# Mutating a nanobody against holo-[acyl-carrier-protein] synthase

The target was holo-[acyl-carrier-protein] synthase from Nitrososphaerota, an enzyme that attaches phosphopantetheine to acyl carrier protein.

Target sequence: MKLLIGIDLQDLKKFRRAVNRSGDRFLKRIFTEREISYCYRFKDPIPHLAARFSAKEAFAKALKPVLEGRVFEWREIEVVSRGGKPVFNFSKRVMDALEKLGISDVELSLSHSGDYAVAVVLVSKC

Starting nanobody: QVQLQESGGGLVQPGGSLRLSCAASGSVSGIVAMGWYRQVPGKERELVATININGYTYFADSARGRFTISRGNAKNTVYLQMNNLKPEDTAVYYCWSALEDDPDNPTWGQGTQVTVSS

Co-folded model of the target and the binder:
Amino acid sequence: MKLLIGIDLQDLKKFRRAVNRSGDRFLKRIFTEREISYCYRFKDPIPHLAARFSAKEAFAKALKPVLEGRVFEWREIEVVSRGGKPVFNFSKRVMDALEKLGISDVELSLSHSGDYAVAVVLVSKC
Amino acid sequence: QVQLQESGGGLVQPGGSLRLSCAASGSVSGIVAMGWYRQVPGKERELVATININGYTYFADSARGRFTISRGNAKNTVYLQMNNLKPEDTAVYYCWSALEDDPDNPTWGQGTQVTVSS
């Protein structure tokens, strides 16, 4: 078993400016409607959106050593809430790729505080 | 806890307009988002529009440019203004709301029928 790890940190001030400047175009490129609808259920959705973007980036970083240049779209790396816990919901294309790479488990943790959001992704490869 | 009452549905000709209203009552002080889903028989509910207490809005592509969403002065009422209606907009429209302390479990209204037909 081999462990792969990715971490990503997002500056909430920069992320907020991107959302305010580009609006729906920016959000739709990164997030599913389910992700946007869920994050809008918080008074300030920006930390929650940024944490989910951070999760997608952390996932990409964790897999970069084994992906051989393959790139996934951000919307294929959906973050959903199950029992209050954020987890990945991958597209079929991503799931198939993970299976071919021998990836058995993907774990996610995300948080935000102050001016930052952070995500950590741990991947086990058999 | 929160009860939602929809109104404003009905029959309209293609190209026409309707305004849907949804009033929340009960424990409304914790509401941070409201919005609209719609359901065509035999299909899953789909998002139409949502509005956050701090003014963030989102529209599905099918609604963008034709629909607007707003909150009433009391902030526990949401309106969906639907312009240039098409037969494809025929559905049951459901209001929903979310509480800050329970974002996973939105409250749903009973639905109001919108029919676009000549």

The site comprised helical target residues, including D24, K28, E33 and much of I36 to R41, a loop carrying F42 and K43, and a patch around S81 and G84. Both chains are numbered sequentially, without an antibody numbering scheme. All structures here were modeled, so every effect on binding is a prediction and not a measurement.

## 1. Y58S and L99S

In CDR2, Y58 lay against target D24, K28, E33, I36 and Y40, while L99 in CDR3 had no steady partner. The mutant was predicted to improve binding and became the running best.

S58 kept only target Y40, and S99 grazed target R41. Binder L47 and T50 gained contact with target S37, T50 through a hydrogen bond. Removing the bulky ring may have let CDR2 settle against the helix, although neither mutation was tested alone.

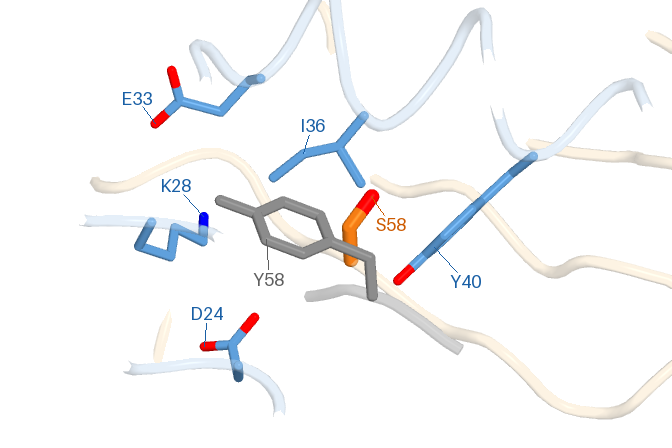
Y58S is shown with target D24, K28, E33, I36 and Y40, with the old side chain gray, the new one orange and target residues blue. Throughout, dashed lines are the polar contacts of just the one model drawn; the discussion ignores those that don't recur across predictions.

## 2. Y56E and P103Y

Y56 in CDR2 rested on target Y40 and P45. P103 in CDR3 touched target Y38, R41 and F42, and its backbone hydrogen-bonded to R41. This pair was predicted to weaken binding severely.

No reliable binding orientation emerged. Glutamate is a poor substitute for a ring against nonpolar neighbors, and tyrosine lacks proline's compact rigidity, so either could have been responsible.

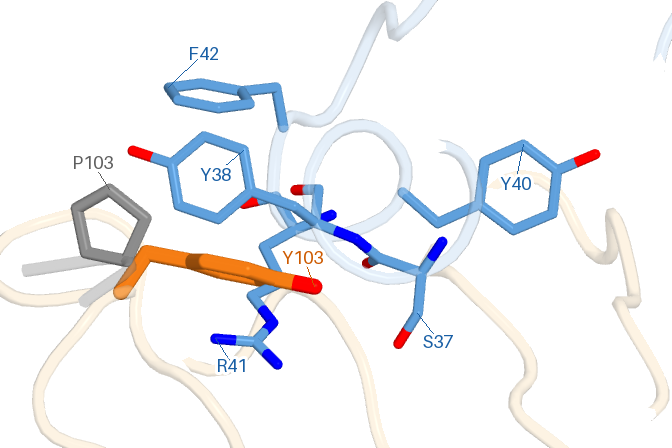
P103Y is overlaid on the earlier design's pose, near target Y38, R41 and F42.

## 3. F59Y, W96R and E100D

The backbone of F59 in CDR2 hydrogen-bonded to target K28. In CDR3, W96 brushed target S37 and R41, while E100 touched target F42 and bonded to the K43 backbone. The mutant underperformed badly in silico.

Its placement was uncertain. Arginine may have been repelled by target R41, or the shorter aspartate may have fallen short of the loop.

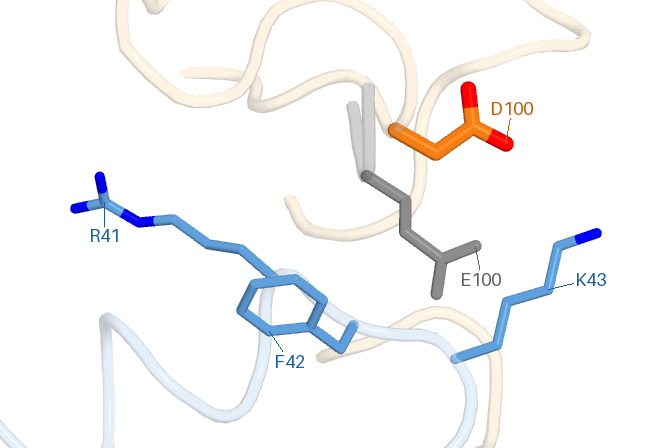
E100D is overlaid on the earlier design's pose, near target R41, F42 and K43.

## 4. S58I and F59W

S58 touched only target Y40, and F59 reached target K28 through its backbone. These mutations were predicted to impair binding.

W59 kept the backbone bond. I58 regained target D24, K28 and I36, but binder T50 no longer nestled against target S37. As in the first mutant, a small residue 58 seemed to favor that closer seating, though tryptophan may have contributed.

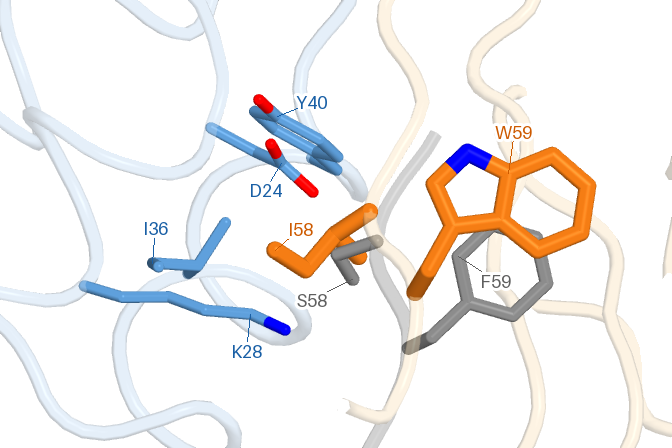
S58I and F59W are shown with target D24, K28, I36 and Y40.

## 5. A33Y and D104Q

A33 in CDR1 contacted target R41. D104 in CDR3 hydrogen-bonded to target Y38, S81 and the G84 backbone. Predicted binding weakened sharply.

The complex could not be modeled with confidence. Tyrosine may have crowded R41, or the longer, neutral glutamine may have disrupted the aspartate's bonds.

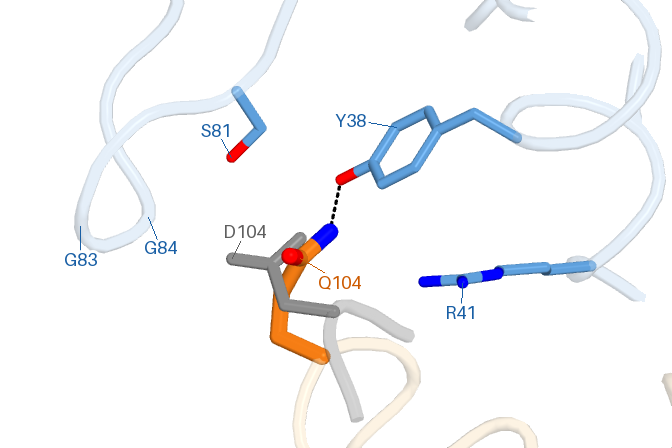
D104Q is shown with target Y38, R41, S81, G83 and G84.

## 6. F59Y, P103G and P106E

F59 bonded through its backbone to target K28, P103 sat against target Y38, R41 and F42, and P106 in CDR3 skimmed R41. In silico, the mutant fell far below the running best.

No dependable pose was found. Losing both prolines plausibly loosened CDR3, and glycine offered no side chain to the aromatic rings.

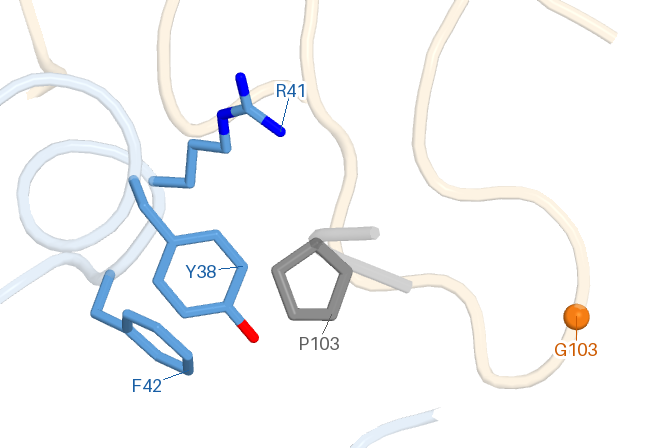
P103G is overlaid on the earlier design's pose, near target Y38, R41 and F42.

## 7. S99D and D104M

S99 lightly touched target R41, and D104 bonded to target Y38, S81 and G84. The substitutions were predicted to impair binding greatly.

D99 found no steady partner. M104 leaned on Y38 but made none of the hydrogen bonds, suggesting that nonpolar contact could not replace a carboxylate at this polar patch.

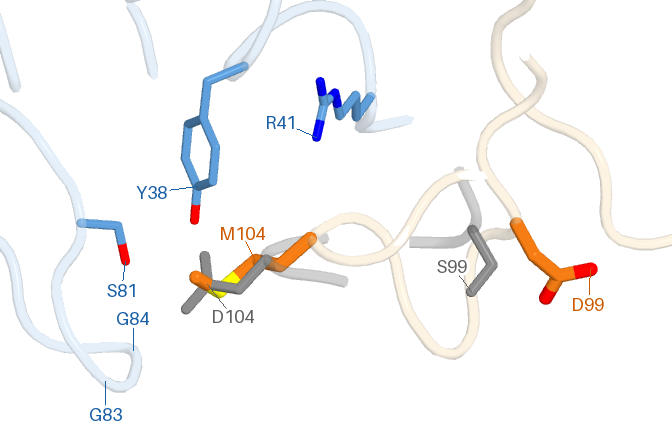
D104M and S99D are shown with target Y38, R41, S81, G83 and G84.

## 8. N52E and F59Y

N52 in CDR2 lay against target Y40 and hydrogen-bonded to the backbone of Y40 and F42. F59 had its backbone bond to target K28. A large loss of binding was predicted.

The nanobody had no convincing placement. Asparagine can donate hydrogen bonds to backbone carbonyls, whereas charged glutamate cannot, making N52E the likelier cause.

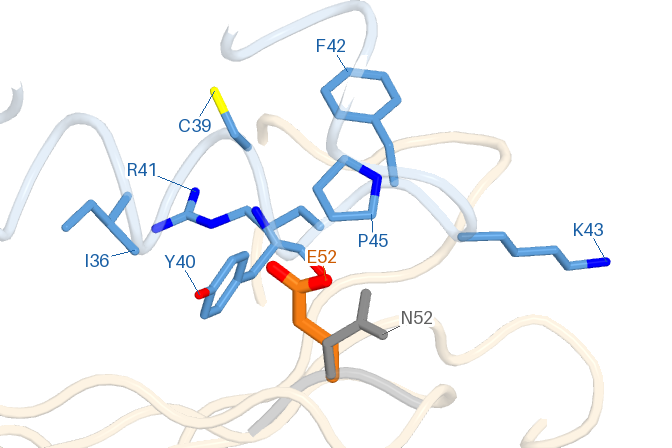
N52E is overlaid on the earlier design's pose, near target Y40, R41, F42 and K43.

## 9. N54H, Y56I and A98F

In CDR2, N54 bonded to the target K43 backbone and Y56 touched target Y40 and P45. A98 in CDR3 contacted target R41. The mutant underperformed by a wide margin in silico.

The pose was unresolved. A lost hydrogen bond, a lost flat ring or crowding at R41 could each have accounted for this.

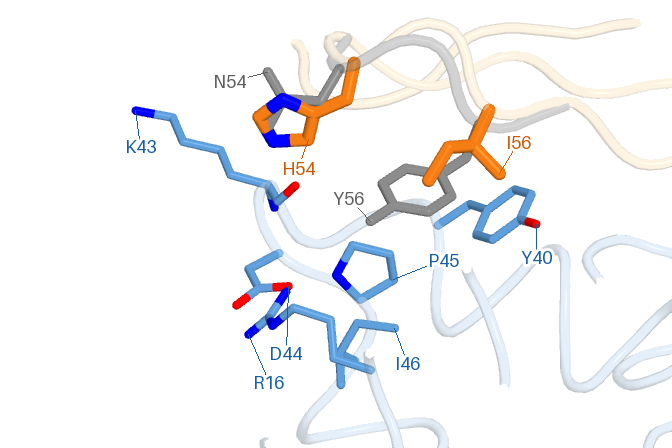
Y56I and N54H are overlaid on the earlier design's pose, near target Y40, K43, P45 and I46.

## 10. I53Q, Y56W and P106Q

I53 in CDR2 rested against target K43, Y56 against target Y40 and P45, and P106 grazed target R41. Together, the mutations were predicted to weaken binding greatly.

W56 additionally reached target V19 and I46, and Q106 pressed on R41. However, Q53 and binder V32 drew away from K43, and binder N52 lost its bond to Y40. The added contacts apparently did not compensate for a looser hold on the loop.

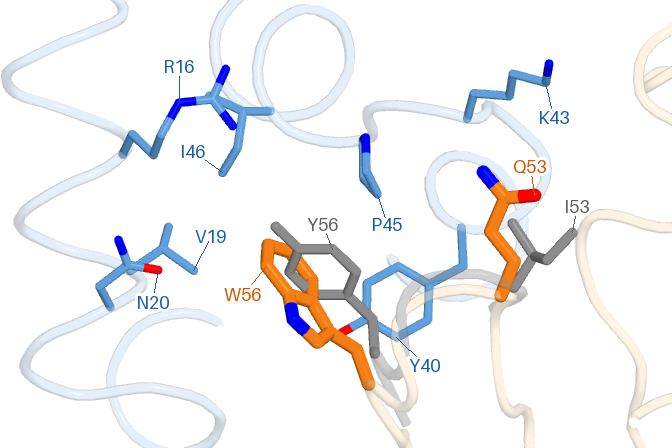
Y56W and I53Q are shown with target V19, Y40, K43, P45 and I46.

## 11. T50I and A98G

T50 in CDR2 touched target S37 and Y40, hydrogen-bonding to S37, while A98 contacted target R41. This mutant outperformed the running best in silico and replaced it.

I50 kept both neighbors, and binder framework residue Y37 now supplied a hydrogen bond to target S37. G98 only brushed R41, and binder D104 lost its bond to target Y38. Isoleucine may have suited the Y40 ring better, or glycine may have given R41 room.

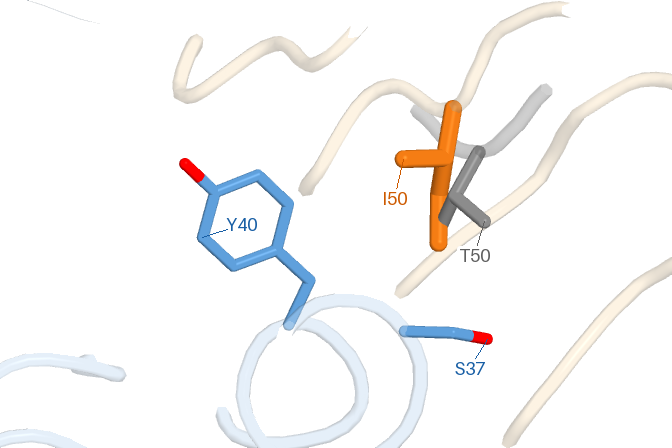
T50I is shown with target S37 and Y40.

## 12. N52G, N54R and W96D

N52 and N54 bonded to the target backbone at Y40, F42 and K43, and W96 now lay against target R41. The mutant was predicted to weaken binding.

D96 formed a salt bridge with R41, but G52 and R54 made only glancing contact. The new charge pair apparently did not repay the lost backbone bonds.

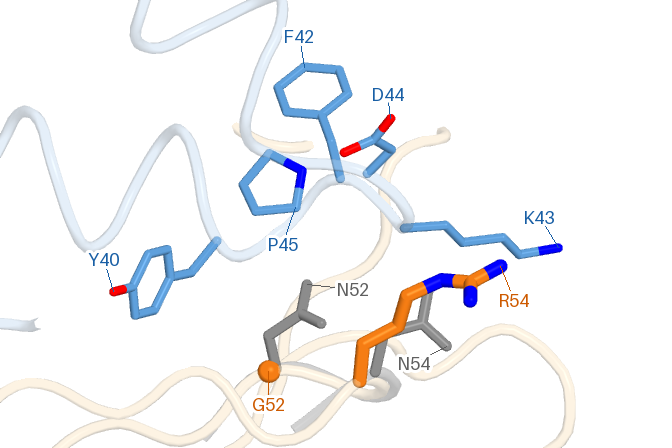
N52G and N54R are shown with target Y40, F42 and K43.

## 13. N54P and S99P

N54 bonded to the target K43 backbone, and S99 skimmed target R41. In silico, the double mutant underperformed heavily.

Both prolines touched the target only lightly, and binder Y37 lost its bond to target S37. Proline cannot donate a hydrogen bond and restricts the backbone, so it may also have distorted either loop.

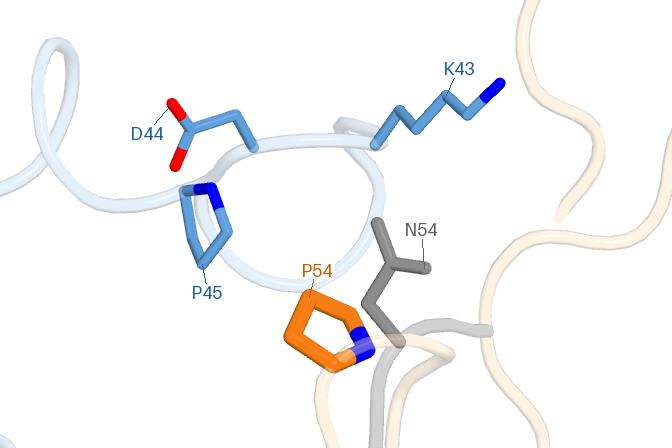
N54P is shown with target K43, D44 and P45.

## 14. N52D and P103N

N52 bonded to the backbone of target Y40 and F42, while P103 contacted target Y38, R41 and F42. The changes were predicted to impair binding severely.

No trustworthy pose resulted. Aspartate matches asparagine in size but lacks its donor group, and N103 gave up the proline ring, so both were plausible causes.

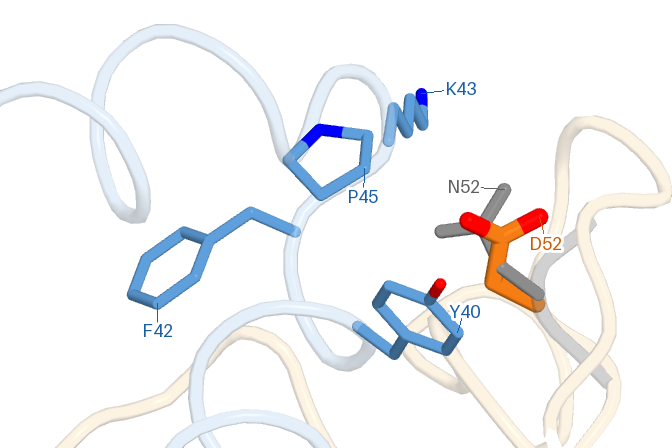
N52D is overlaid on the earlier design's pose, near target Y40, F42 and K43.

## 15. A33L, T57M and W96T

A33 now only grazed target Y40 and R41, T57 in CDR2 bonded through its backbone to Y40, and W96 lay against R41. The mutant was predicted to strengthen binding and became the running best.

L33 made fuller contact with Y40 and R41, T96 had no steady partner, and M57 brushed target D24 and Y40 without the backbone bond. Leucine may have filled space freed by the tryptophan, but the contributions were not separated.

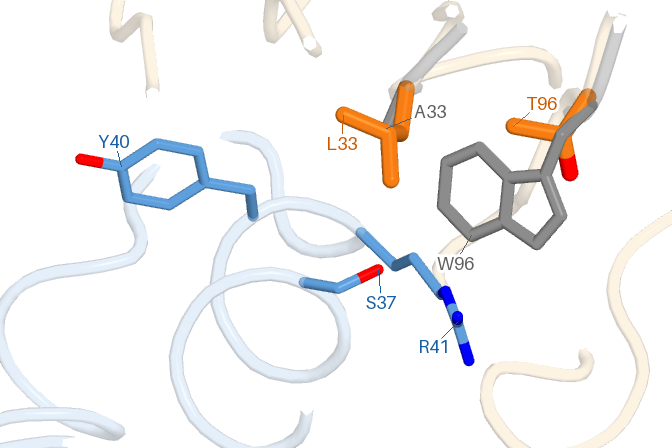
A33L and W96T are shown with target S37, Y40 and R41.

## 16. V32E and F59Y

V32 in CDR1 touched target R41, F42 and K43, and the F59 backbone now bonded to target D24 and K28. Predicted binding was essentially unchanged, so the running best stood.

Both new residues kept those contacts, and E32 formed no salt bridge despite its basic neighbors. This tolerance suggested that F59Y had not caused the earlier losses.

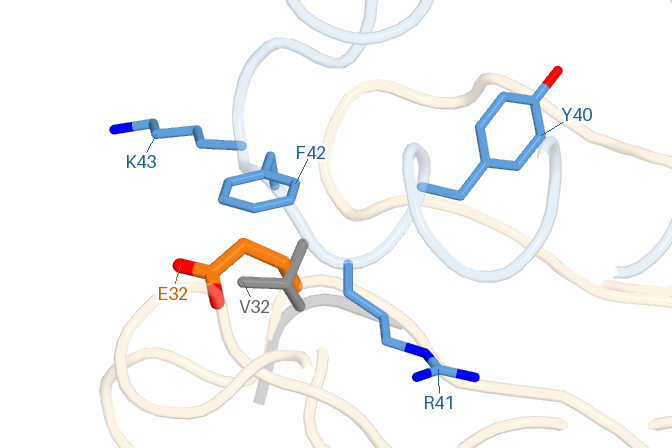
V32E is shown with target Y40, R41, F42 and K43.

## 17. I50T, M57T and P103Y

I50 contacted target S37 and Y40, M57 skimmed target D24 and Y40, and P103 touched target Y38 and F42 while bonding to R41. The mutant was predicted to weaken binding drastically.

Its orientation was unreliable. Both threonines had been present in well-defined complexes, which pointed toward P103Y.

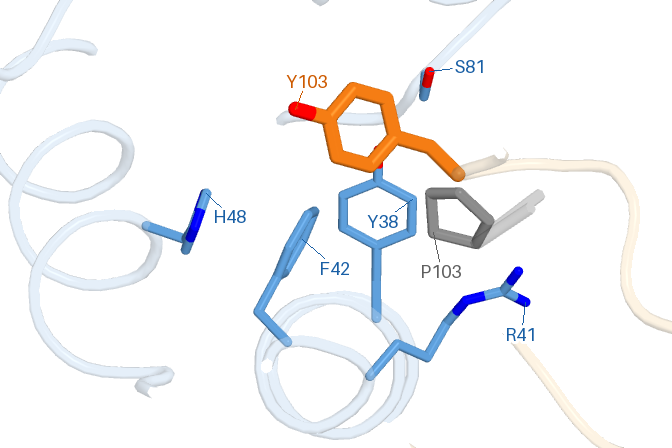
P103Y is shown with target Y38, R41, F42, H48 and S81.

## What the predictions favor at this site

Mutant 15 was the best overall, carrying A33L, T50I, T57M, Y58S, W96T, A98G and L99S. It far outperformed the starting nanobody in silico, with a confidently modeled interface.

Final sequence: QVQLQESGGGLVQPGGSLRLSCAASGSVSGIVLMGWYRQVPGKERELVAIININGYMSFADSARGRFTISRGNAKNTVYLQMNNLKPEDTAVYYCTSGSEDDPDNPTWGQGTQVTVSS

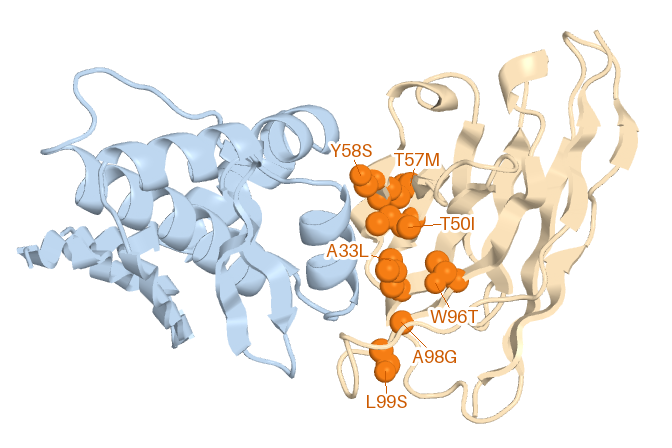
The final complex is shown with the target pale blue, the binder pale orange and the mutated side chains as orange spheres.

Because mutations always came in groups, the preferences at single positions remain inferences. The predictions favored nonpolar side chains around target Y40, with binder L33, I50 and Y56 against it and V32 and I53 along the neighboring loop. They favored short amides at binder 52 and 54 to bond with the target backbone.

In CDR3, the models favored proline at 103 against target Y38 and F42, aspartate at 104 for target S81 and G84, and glutamate at 100 beside target K43. Smaller residues were preferred at binder 58, 96, 98 and 99, with S58 finally hydrogen-bonding to target D24. From the framework, Y37 bonded to target S37, while D61 and R64 paired with target K28 and D24, respectively.

The predictions argued against acids at binder 52, bulk at 58, and replacing N54, Y56, P103 or D104. Extra contacts or a new salt bridge did not help when they came at the expense of hydrogen bonds to the target backbone.